# Reading an Interface, One Mutation at a Time: Minibinders Against an EnvC-Family Protein

Our target is a murein hydrolase activator of the EnvC family, from Brevundimonas sp.; the chain shown may be one domain of it. Proteins of this family switch on enzymes that cut the bacterial cell wall. The binder is a 70-residue minibinder.

Target sequence: LTPPIDGAPSQRFGRGSTGWRWRADRAEARAPASGRVAFAGPLSGWGQVVILDLGPGWRAVVSGLDEAAVETGDRVADGQVLGRSGADGEIAFELRRDERPIDPAPWLR

Starting binder sequence: SLEEIAKELRKIFDKALEEYVKAGLSKKEQIKLMAKLANELSEEYYKDDDSKEVLFMVFLEIVDKILKMQ

Predicted complex (target, then binder):
Amino acid sequence: LTPPIDGAPSQRFGRGSTGWRWRADRAEARAPASGRVAFAGPLSGWGQVVILDLGPGWRAVVSGLDEAAVETGDRVADGQVLGRSGADGEIAFELRRDERPIDPAPWLR
Amino acid sequence: SLEEIAKELRKIFDKALEEYVKAGLSKKEQIKLMAKLANELSEEYYKDDDSKEVLFMVFLEIVDKILKMQ
């Protein structure tokens, strides 16, 4: 998997976090793998949210976007731009297996 | 408690999903309506940060469930 934001995250998966987070200033966030957009739209408190279906039992969630560049139903390639953060924003990435978040580090290399 | 909030939200979303399935809605439309319901609940009833976090968690669970059903 490709990290959605370049550079070191400000927070990693663990106690108090279901995924990784990056401080982002108008930065593009990218798809961590090819897949299909299961949902793209606003969620109150989370900005624009993109949920990717990556195959049986695998989902990625990218949130905190100011504007999504994809729509529900779209196919996306690995590394394709999903959207952009606002000024002084925060992008979150959550990897899910079945119905729960998991630590993405082993998969992100 | 946050645990009681999660249980209530799961019941609300499960009931809504049953209605969407009975109505013959596609997975895409089911997820779209779930997001609309989540936003309404977040803005009307679950306004504090901890409650919004639980709501988002439960929303992601129901989306996983919708996608897994087929």

Please keep one thing in mind throughout: the structures and the binding outcomes I describe all come out of a computer model, and none of them has been measured.

## The site at the start

The patch of target we care about is mostly strand surface. Its middle is greasy: Phe39, Leu43, Trp46, Ile51 and Val61. Around that lie polar and charged groups, including Ser44, Arg59, Arg96, Glu99 and, off to one side, Thr72.

The binder meets this patch with its second and third helices. On helix 2, Ile31 and Ala35 sit on the target's Phe39, Lys28 rests on Thr72, and Asn39 hydrogen-bonds to the backbone of Pro42 and Ser44. On helix 3, Phe56, Phe59, Leu60 and Val63 cover the greasy middle, while Asp64 forms salt bridges with Arg59 and Arg96. Each design below changes one or two binder residues in the best version so far, which I'll call the running best. Try to guess each result before I give it.

## Helix 2, over Phe39 and Thr72

The first design carries K36D, on helix 2. Lys36 makes no steady contact with the target, so this mutation reverses a charge away from the interface. According to the prediction, K36D makes the binder no better or worse at holding the target. Asp36 finds no steady contact either, which fits a position that takes little part in binding. The running best stays as it was.

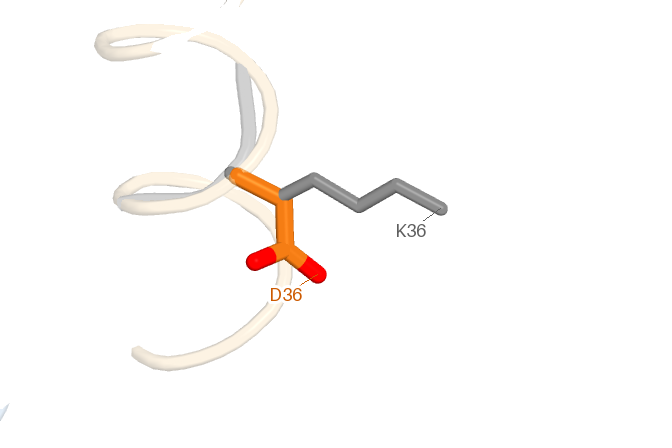
Close-up of K36D, with the old side chain in gray and the new one in orange; the target's residues are blue in these views, though none is close enough to be drawn here. Throughout, dashed lines are the polar contacts of just the one model drawn; the discussion ignores those that don't recur across predictions.

Next comes I31F, at a residue that does touch the target: Ile31 packs against Phe39. In terms of binding the target, I31F presumably makes the binder far inferior to the running best. The new Phe31 no longer rests on Phe39 and lies against the target's Ala38 instead. Only one residue changed, so the loss belongs to this mutation. A likely reason is size: the larger ring may not fit where isoleucine did. We keep Ile31.

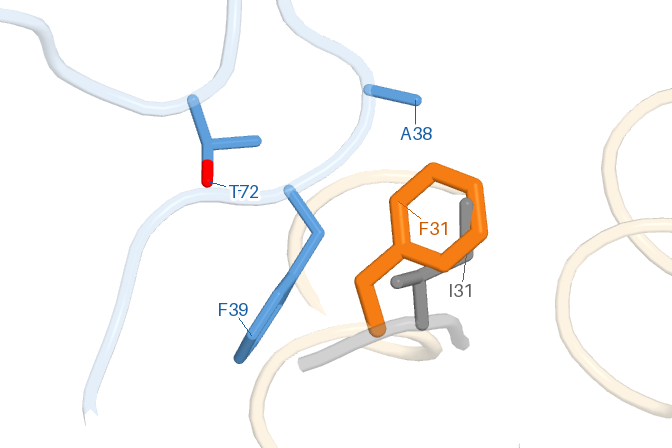
Close-up of I31F, with the target's Ala38, Phe39 and Thr72.

The third design trims the same residue and alters a second one, pairing I31V with F59Y. Ile31 packs on the target's Phe39, and Phe59, on helix 3, packs on Leu43. The I31V and F59Y variant is predicted to bind the target worse. Both new side chains keep their old partners, although Leu67 elsewhere on helix 3 loses its contact with Ala38. Valine offers less greasy surface than isoleucine, and tyrosine brings a polar hydroxyl to a greasy spot; either could contribute, and the pair can't tell us which. The running best is unchanged.

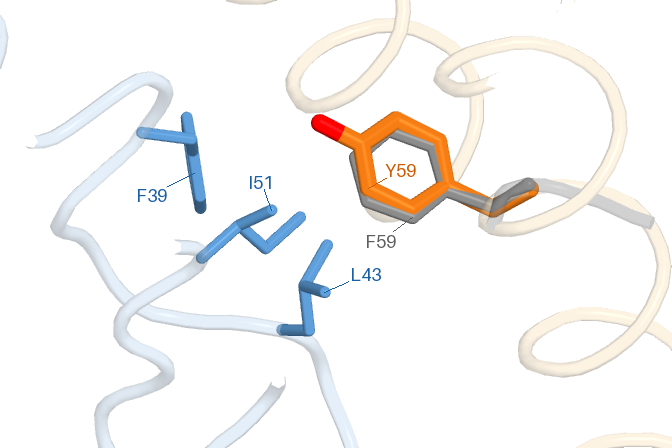
Close-up of F59Y, with the target's Phe39, Leu43 and Ile51.

Now A35E together with K65S. Ala35 is a small residue packed on Phe39, one helical turn along from Ile31. Lys65, on helix 3, only grazes the target's Glu99. Under A35E and K65S, binding to the target is far worse, or so the model expects. Glu35 still lies against Phe39, Ser65 still grazes Glu99, and Phe59 even gains a contact with Phe39. So contacts alone don't explain the drop. The likelier suspect is the negative charge now set against an aromatic, greasy surface, but with two mutations that remains a suspicion. Neither goes forward.

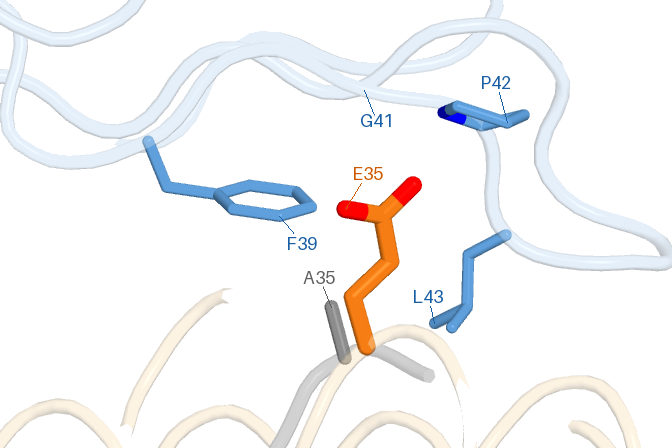
Close-up of A35E, with the target's Phe39, Gly41, Pro42 and Leu43.

## Helix 3, from Phe59 to Leu67

We move to the far end of helix 3 with D64N and L67P. Asp64 holds Arg59 and Arg96 through salt bridges and also packs on Glu99. Leu67 packs on Ala38 and Arg59. Seemingly, the variant's predicted affinity for the target, compared with that of the running best, is lower. Asn64 has no charge, and its hydrogen bonds to Arg59 and Glu99 replace the salt bridges. Pro67 touches Arg36 instead, and the whole binder shifts on the target. Proline disrupts helices, which may be part of that shift, but the two effects can't be separated here. Asp64 and Leu67 both stay.

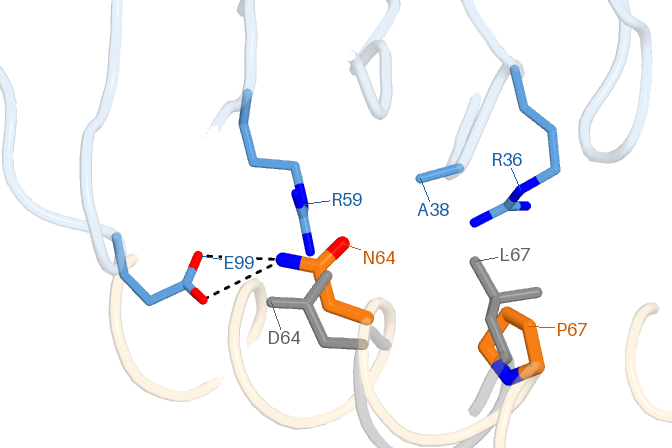
Close-up of D64N and L67P, the old binder laid onto the new pose, with the target's Arg36, Ala38, Arg59 and Glu99.

The next pair is F59R and V63I, both on helix 3. Phe59 packs on the target's Leu43, and Val63 packs on Ile51. F59R with V63I, when compared with the running best, produces far looser binding in the model. In fact the model no longer settles on a placement it can trust, so there are no new contacts to read. Putting a charged arginine where a greasy ring faced leucine is a plausible cause, though V63I came along and its share is unknown. The running best holds its place.

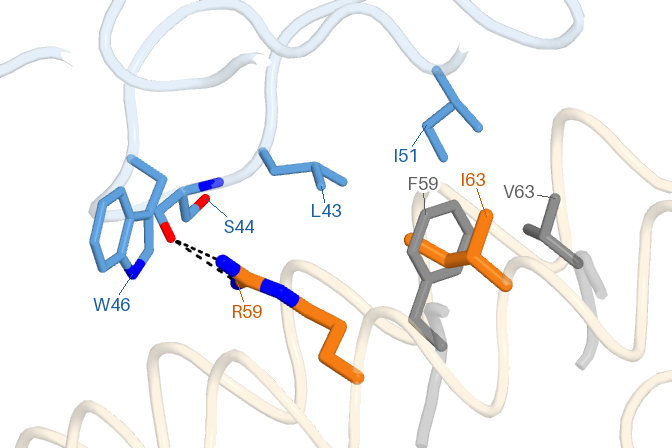
Close-up of F59R and V63I, with the target's Leu43, Ser44, Trp46 and Ile51.

Back to Asp64, this time as D64V, joined by K28R on helix 2. Asp64 bridges Arg59 and Arg96; Lys28 packs on Thr72. According to the prediction, K28R and D64V make the binder far worse at holding the target. Arg28 still rests on Thr72. Val64 touches Arg59 and Glu99 but, having no charge, can't form a salt bridge with either arginine. Leu67 also loses Arg59, and Val63 loses Ile51. The missing charge at position 64 looks like the main cost, although the design doesn't isolate it. Asp64 remains.

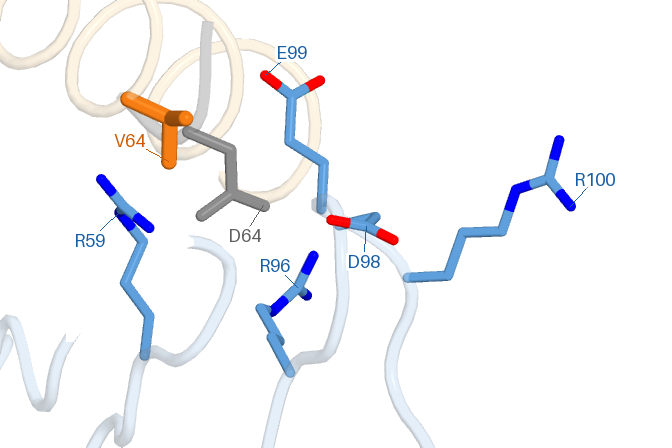
Close-up of D64V, with the target's Arg59, Arg96, Asp98, Glu99 and Arg100.

## Position 38, beside Leu43 and Trp46

Here a single mutation, A38F, goes into helix 2. Ala38 only brushes the target's Leu43, so a small side chain sits near a greasy pair, Leu43 and Trp46. In terms of binding the target, A38F presumably makes the binder superior to the running best. Phe38 packs on both Leu43 and Trp46. Some contacts are traded nearby: Ser42 gains a hydrogen bond to the backbone of Ser44, while Lys52 loses its own bond to Ser44. The likely reason for the gain is the added greasy, aromatic surface against two greasy partners. A38F is carried forward, and this design is now the running best.

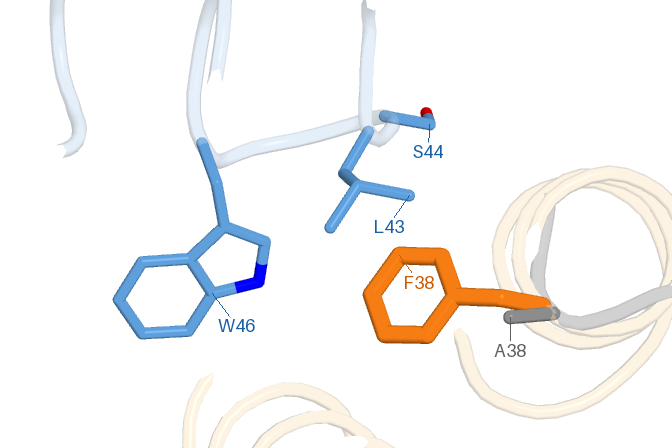
Close-up of A38F, with the target's Leu43, Ser44 and Trp46.

The next design tests the same position in reverse, with F38A, and adds Y20W on helix 1. Phe38 packs on Leu43 and Trp46; Tyr20 has no steady contact with the target. The Y20W and F38A variant is predicted to bind the target worse. Trp20 still touches nothing steadily, and Ala38 is back to brushing Leu43. Ser42 loses its hydrogen bond to the Ser44 backbone as well. Losing the ring's greasy contact is the natural explanation, since Trp20 stays away from the interface, but Y20W isn't tested alone. Phe38 stays.

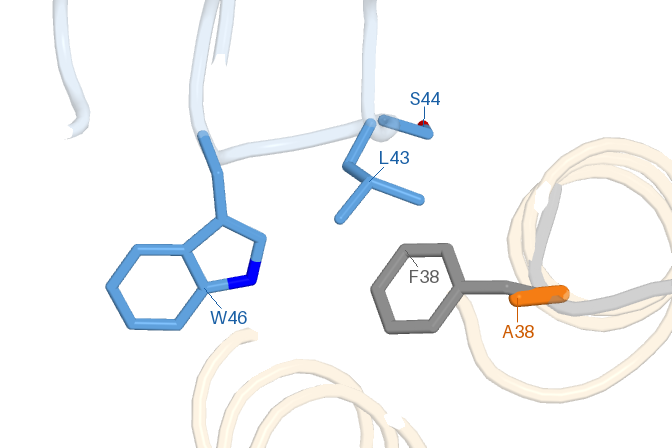
Close-up of F38A, with the target's Leu43, Ser44 and Trp46.

## The greasy middle and its polar edge

Now S42A and L60F. Ser42, on helix 2, hydrogen-bonds to the backbone of the target's Ser44. Leu60, on helix 3, packs on Val61 and Arg96. Under S42A and L60F, predicted binding to the target is far worse. Ala42 only grazes Ser44 and can't make the side-chain hydrogen bond. Phe60 keeps Val61 and Arg96 and adds Ile51, so on paper it gains. Asp64 does lose some packing on Arg96, but these changes don't account for so large a fall. The running best keeps Ser42 and Leu60.

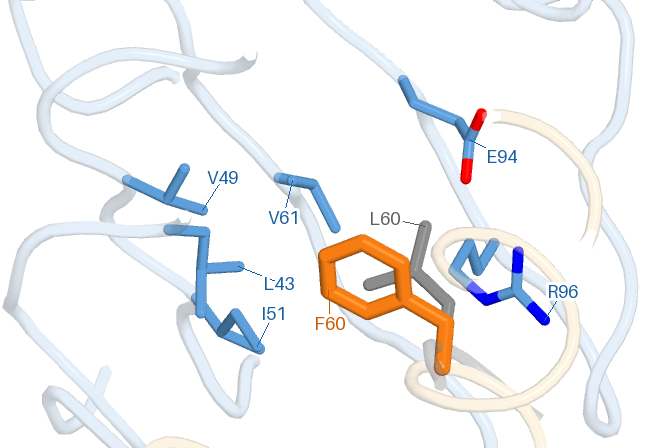
Close-up of L60F, with the target's Leu43, Val49, Ile51, Val61, Glu94 and Arg96.

The following design brings Y45A, in the loop after helix 2, and M57Q, on helix 3. Neither Tyr45 nor Met57 has a steady contact with the target. Seemingly, the variant's affinity for the target, compared with that of the running best, is higher, as far as the model can say. Ala45 still touches nothing steadily. Gln57 packs on Thr18 and hydrogen-bonds to Glu94 and Arg96, and a polar side chain suits those polar and charged neighbors. Notice that the Ser42 bond disappears here too, so that bond isn't essential to a good prediction. The contacts favor Gln57 as the source of the gain, but Y45A came with it. Both mutations go into the new running best.

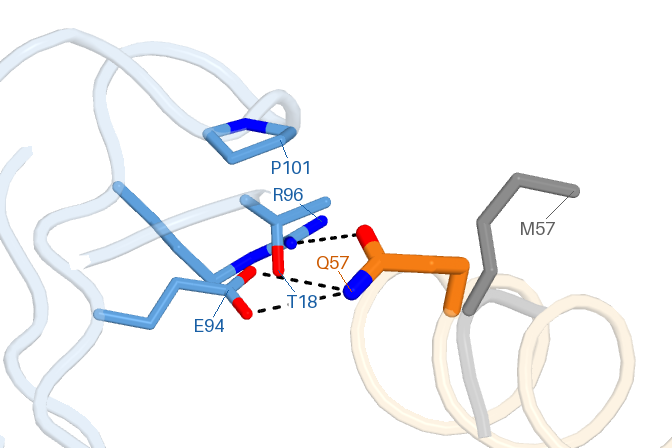
Close-up of M57Q, with the target's Thr18, Glu94, Arg96 and Pro101.

At the start of helix 3 we have K52N, on its own. Lys52 does little more than graze the target's Trp46. K52N in the binder, when compared with the running best, produces equivalent binding, again by prediction. Asn52 now hydrogen-bonds to Trp46, Ser42 regains its bond to the Ser44 backbone, and Phe56 touches Val49. That looks like progress, yet the outcome doesn't move, and the contacts don't say why. An extra hydrogen bond in a model is no guarantee of a better prediction. Lys52 is retained.

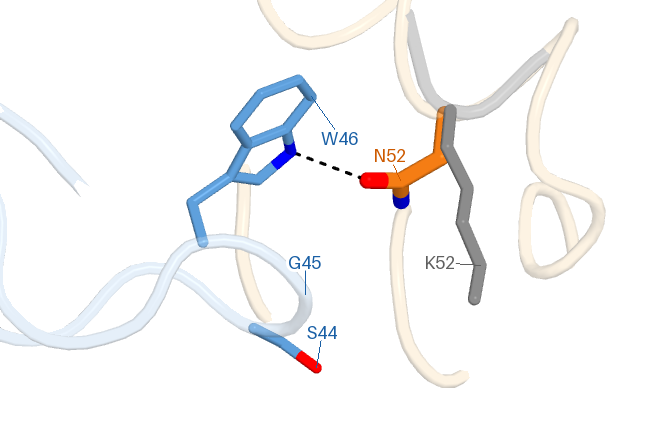
Close-up of K52N, with the target's Ser44, Gly45 and Trp46.

The next two mutations sit at opposite edges of the interface: K32Q on helix 2 and K68E near the end of helix 3. Lys32 has no steady contact with the target, and Lys68 just skims Glu99. According to the prediction, K32Q and K68E make the binder better at holding the target. Gln32 hydrogen-bonds to Thr72. Glu68 forms a salt bridge with Arg59 and hydrogen-bonds to the backbone of Gly57. Replacing a positive charge with a negative one beside an arginine is sound chemistry, though the pair doesn't say how the gain is shared. Both are carried forward, and we have a new running best.

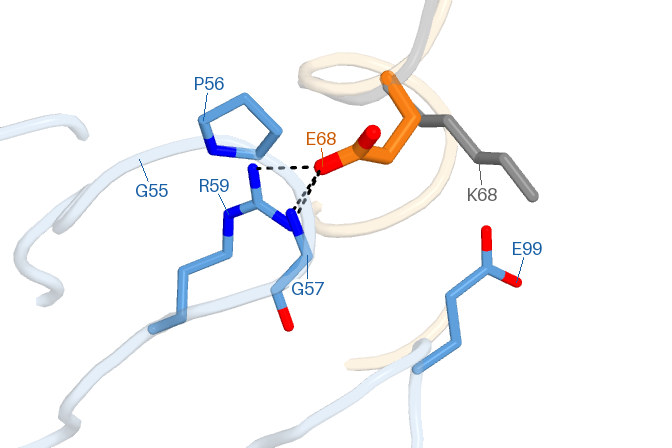
Close-up of K68E, with the target's Gly55, Pro56, Gly57, Arg59 and Glu99.

## Helix 3 again, with Glu68 in place

In this background we try L60D and D64E. Leu60 packs on Ile51, Val61 and Arg96, and Asp64 still bridges Arg59 and Arg96. In terms of binding the target, L60D and D64E presumably make the binder far inferior to the running best. Once more the model can't place the binder with any assurance, so its contacts tell us nothing. An obvious candidate is the charged Asp60 facing greasy Ile51 and Val61. D64E keeps the charge but lengthens the side chain, and its effect is hidden behind its partner's. Leu60 and Asp64 stay.

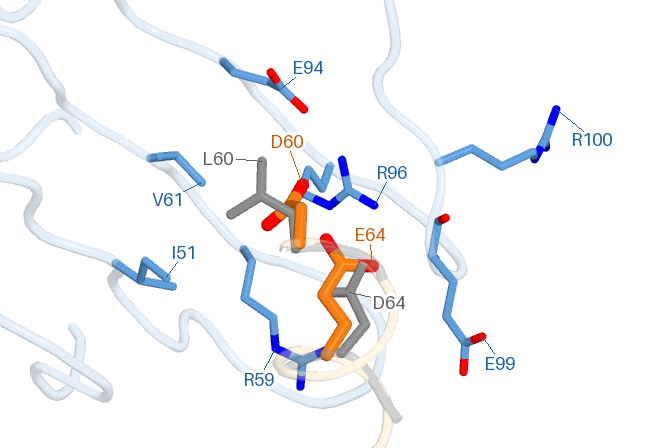
Close-up of L60D and D64E, the variant laid onto the earlier design's pose, with the target's Ile51, Arg59, Val61, Glu94, Arg96, Glu99 and Arg100.

L67V comes by itself. Leu67 packs on the target's Ala38, Asp53 and Arg59. The L67V variant is predicted to bind the target about as well. Val67 keeps Asp53 and Arg59 and lets go of Ala38. The slightly smaller side chain still covers most of the same surface, which probably explains why little changes. With nothing gained, Leu67 stays in the running best.

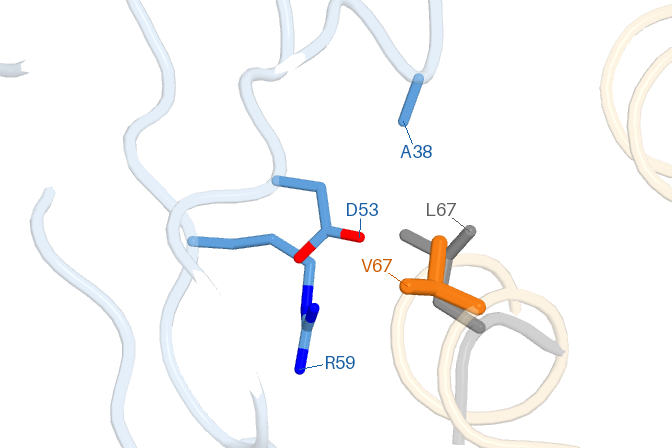
Close-up of L67V, with the target's Ala38, Asp53 and Arg59.

D64R and E68S come next. Asp64 bridges Arg59 and Arg96, and Glu68 bridges Arg59 and bonds to the Gly57 backbone. Under D64R and E68S, binding to the target is predicted to be far worse. Arg64 turns to Asp98 and Glu99 and pairs with them, while Ser68 has no steady contact. The binder shifts, and Gln57 loses its bonds to Glu94 and Arg96. The new salt bridges don't make up for this. A positive charge placed near Arg59 and Arg96 should be repelled, which fits the shift, but the loss of Glu68 may matter too. Both acids are kept.

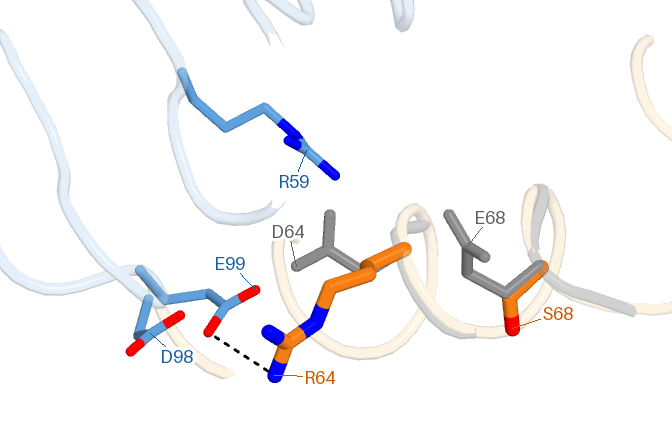
Close-up of D64R and E68S, the old binder laid onto the new pose, with the target's Arg59, Asp98 and Glu99.

## Back to Trp46, Ile51 and the neighbors of Val63

F38L is paired with E53L. Phe38 packs on Leu43 and Trp46. Glu53, on helix 3, packs on Trp46 and forms a salt bridge with Arg21. Seemingly, the variant's predicted affinity for the target, compared with that of the running best, is the same. Leu38 holds Leu43 but not Trp46, and Leu53 holds Trp46 but gives up the bridge to Arg21. Both replacements are greasy, and that may be enough beside Leu43 and Trp46, though opposite effects could also be cancelling. The running best keeps Phe38 and Glu53.

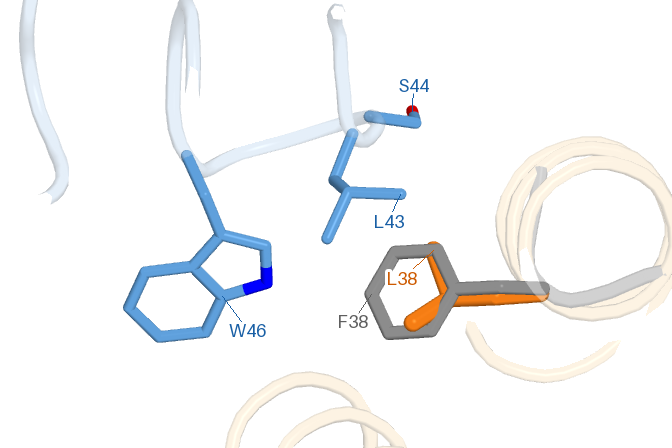
Close-up of F38L, with the target's Leu43, Ser44 and Trp46.

Then L60I with L67A. Leu60 packs on Ile51, Val61 and Arg96; Leu67 packs on Ala38, Asp53 and Arg59. L60I with L67A, when compared with the running best, produces much looser binding in the prediction. Ile60 loses Ile51, and Ala67 is too short to keep any steady contact. Further off, Lys28 comes away from Thr72 and Glu53 from Arg21. Lost side-chain cover at one or both positions is the likely cause, and the pair can't apportion it. Neither mutation is kept.

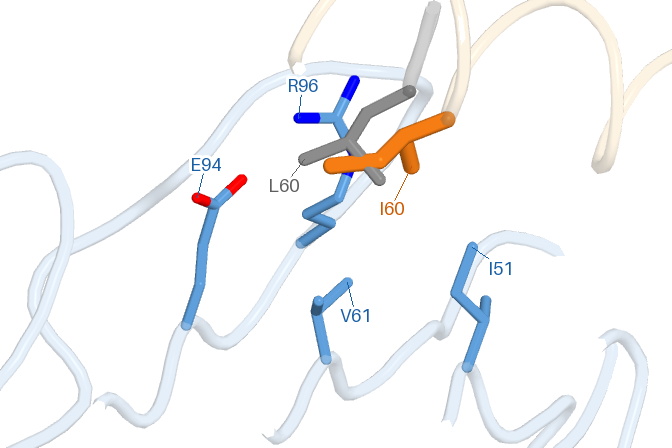
Close-up of L60I, with the target's Ile51, Val61, Glu94 and Arg96.

Last, V63W, alone on helix 3. Val63 packs on the target's Ile51. According to the prediction, V63W makes the binder far worse at holding the target. Trp63 touches more than valine did, reaching Ala38 and Phe39 as well as Ile51. Meanwhile Lys28 loses Thr72, Asn39 loses its bond to the Pro42 backbone, and Glu53 loses Arg21. The bulky ring probably forces its neighbors out of place. Val63 remains.

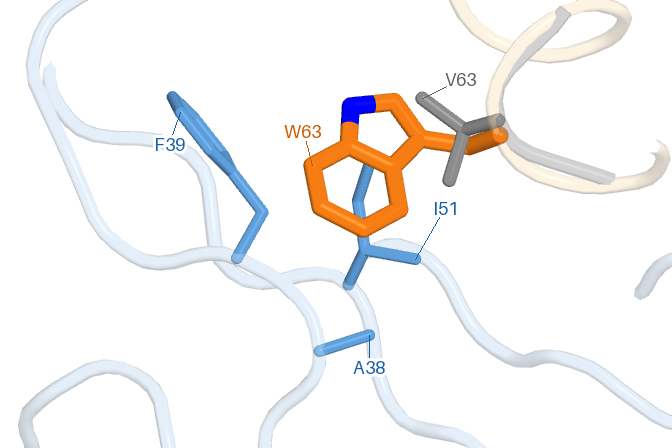
Close-up of V63W, with the target's Ala38, Phe39 and Ile51.

## The best design, and what this target wants

The overall best is therefore the design that carries A38F, Y45A, M57Q, K32Q and K68E. It is predicted to bind far better than the starting binder.

Final binder sequence: SLEEIAKELRKIFDKALEEYVKAGLSKKEQIQLMAKLFNELSEEAYKDDDSKEVLFQVFLEIVDKILEMQ

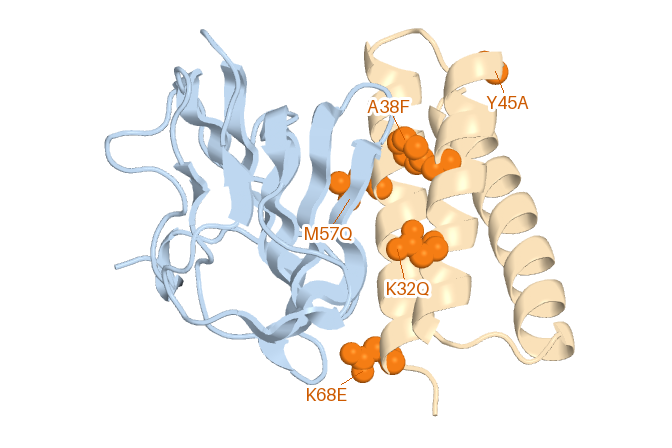
The whole final complex, target in pale blue and binder in pale orange, with the side chains that differ from the start shown as orange spheres.

What do the predictions favor? First, a greasy core of the right size. Ile31 should stay: phenylalanine fails there on its own, and valine appears in a losing pair. Position 63 favors valine, since tryptophan alone is very costly. Leu60 looks just as demanding, because phenylalanine, aspartate and isoleucine all sit in badly losing designs, though never alone. Phe59 and the small Ala35 are best left as they are, with the same caution about paired mutations.

Position 38 wants a greasy side chain against Leu43 and Trp46. Phenylalanine clearly beats alanine, and leucine may do as well. Position 67 accepts leucine or valine, while alanine and proline appear only in losing pairs.

Second, negative charge facing the target's arginines. Every replacement of Asp64 coincides with a loss, even glutamate, and always in company. Glu68 beside Arg59 is part of a gain. Gln57 and Gln32, reaching polar partners at the edges, belong to winning pairs too.

Finally, the predictions advise against bulk in filled spaces, charge against the greasy middle, and positive charge near Arg59 and Arg96. They also warn against counting contacts: K52N adds a hydrogen bond for no gain, and V63W touches more of the target yet is predicted to hold it far less well.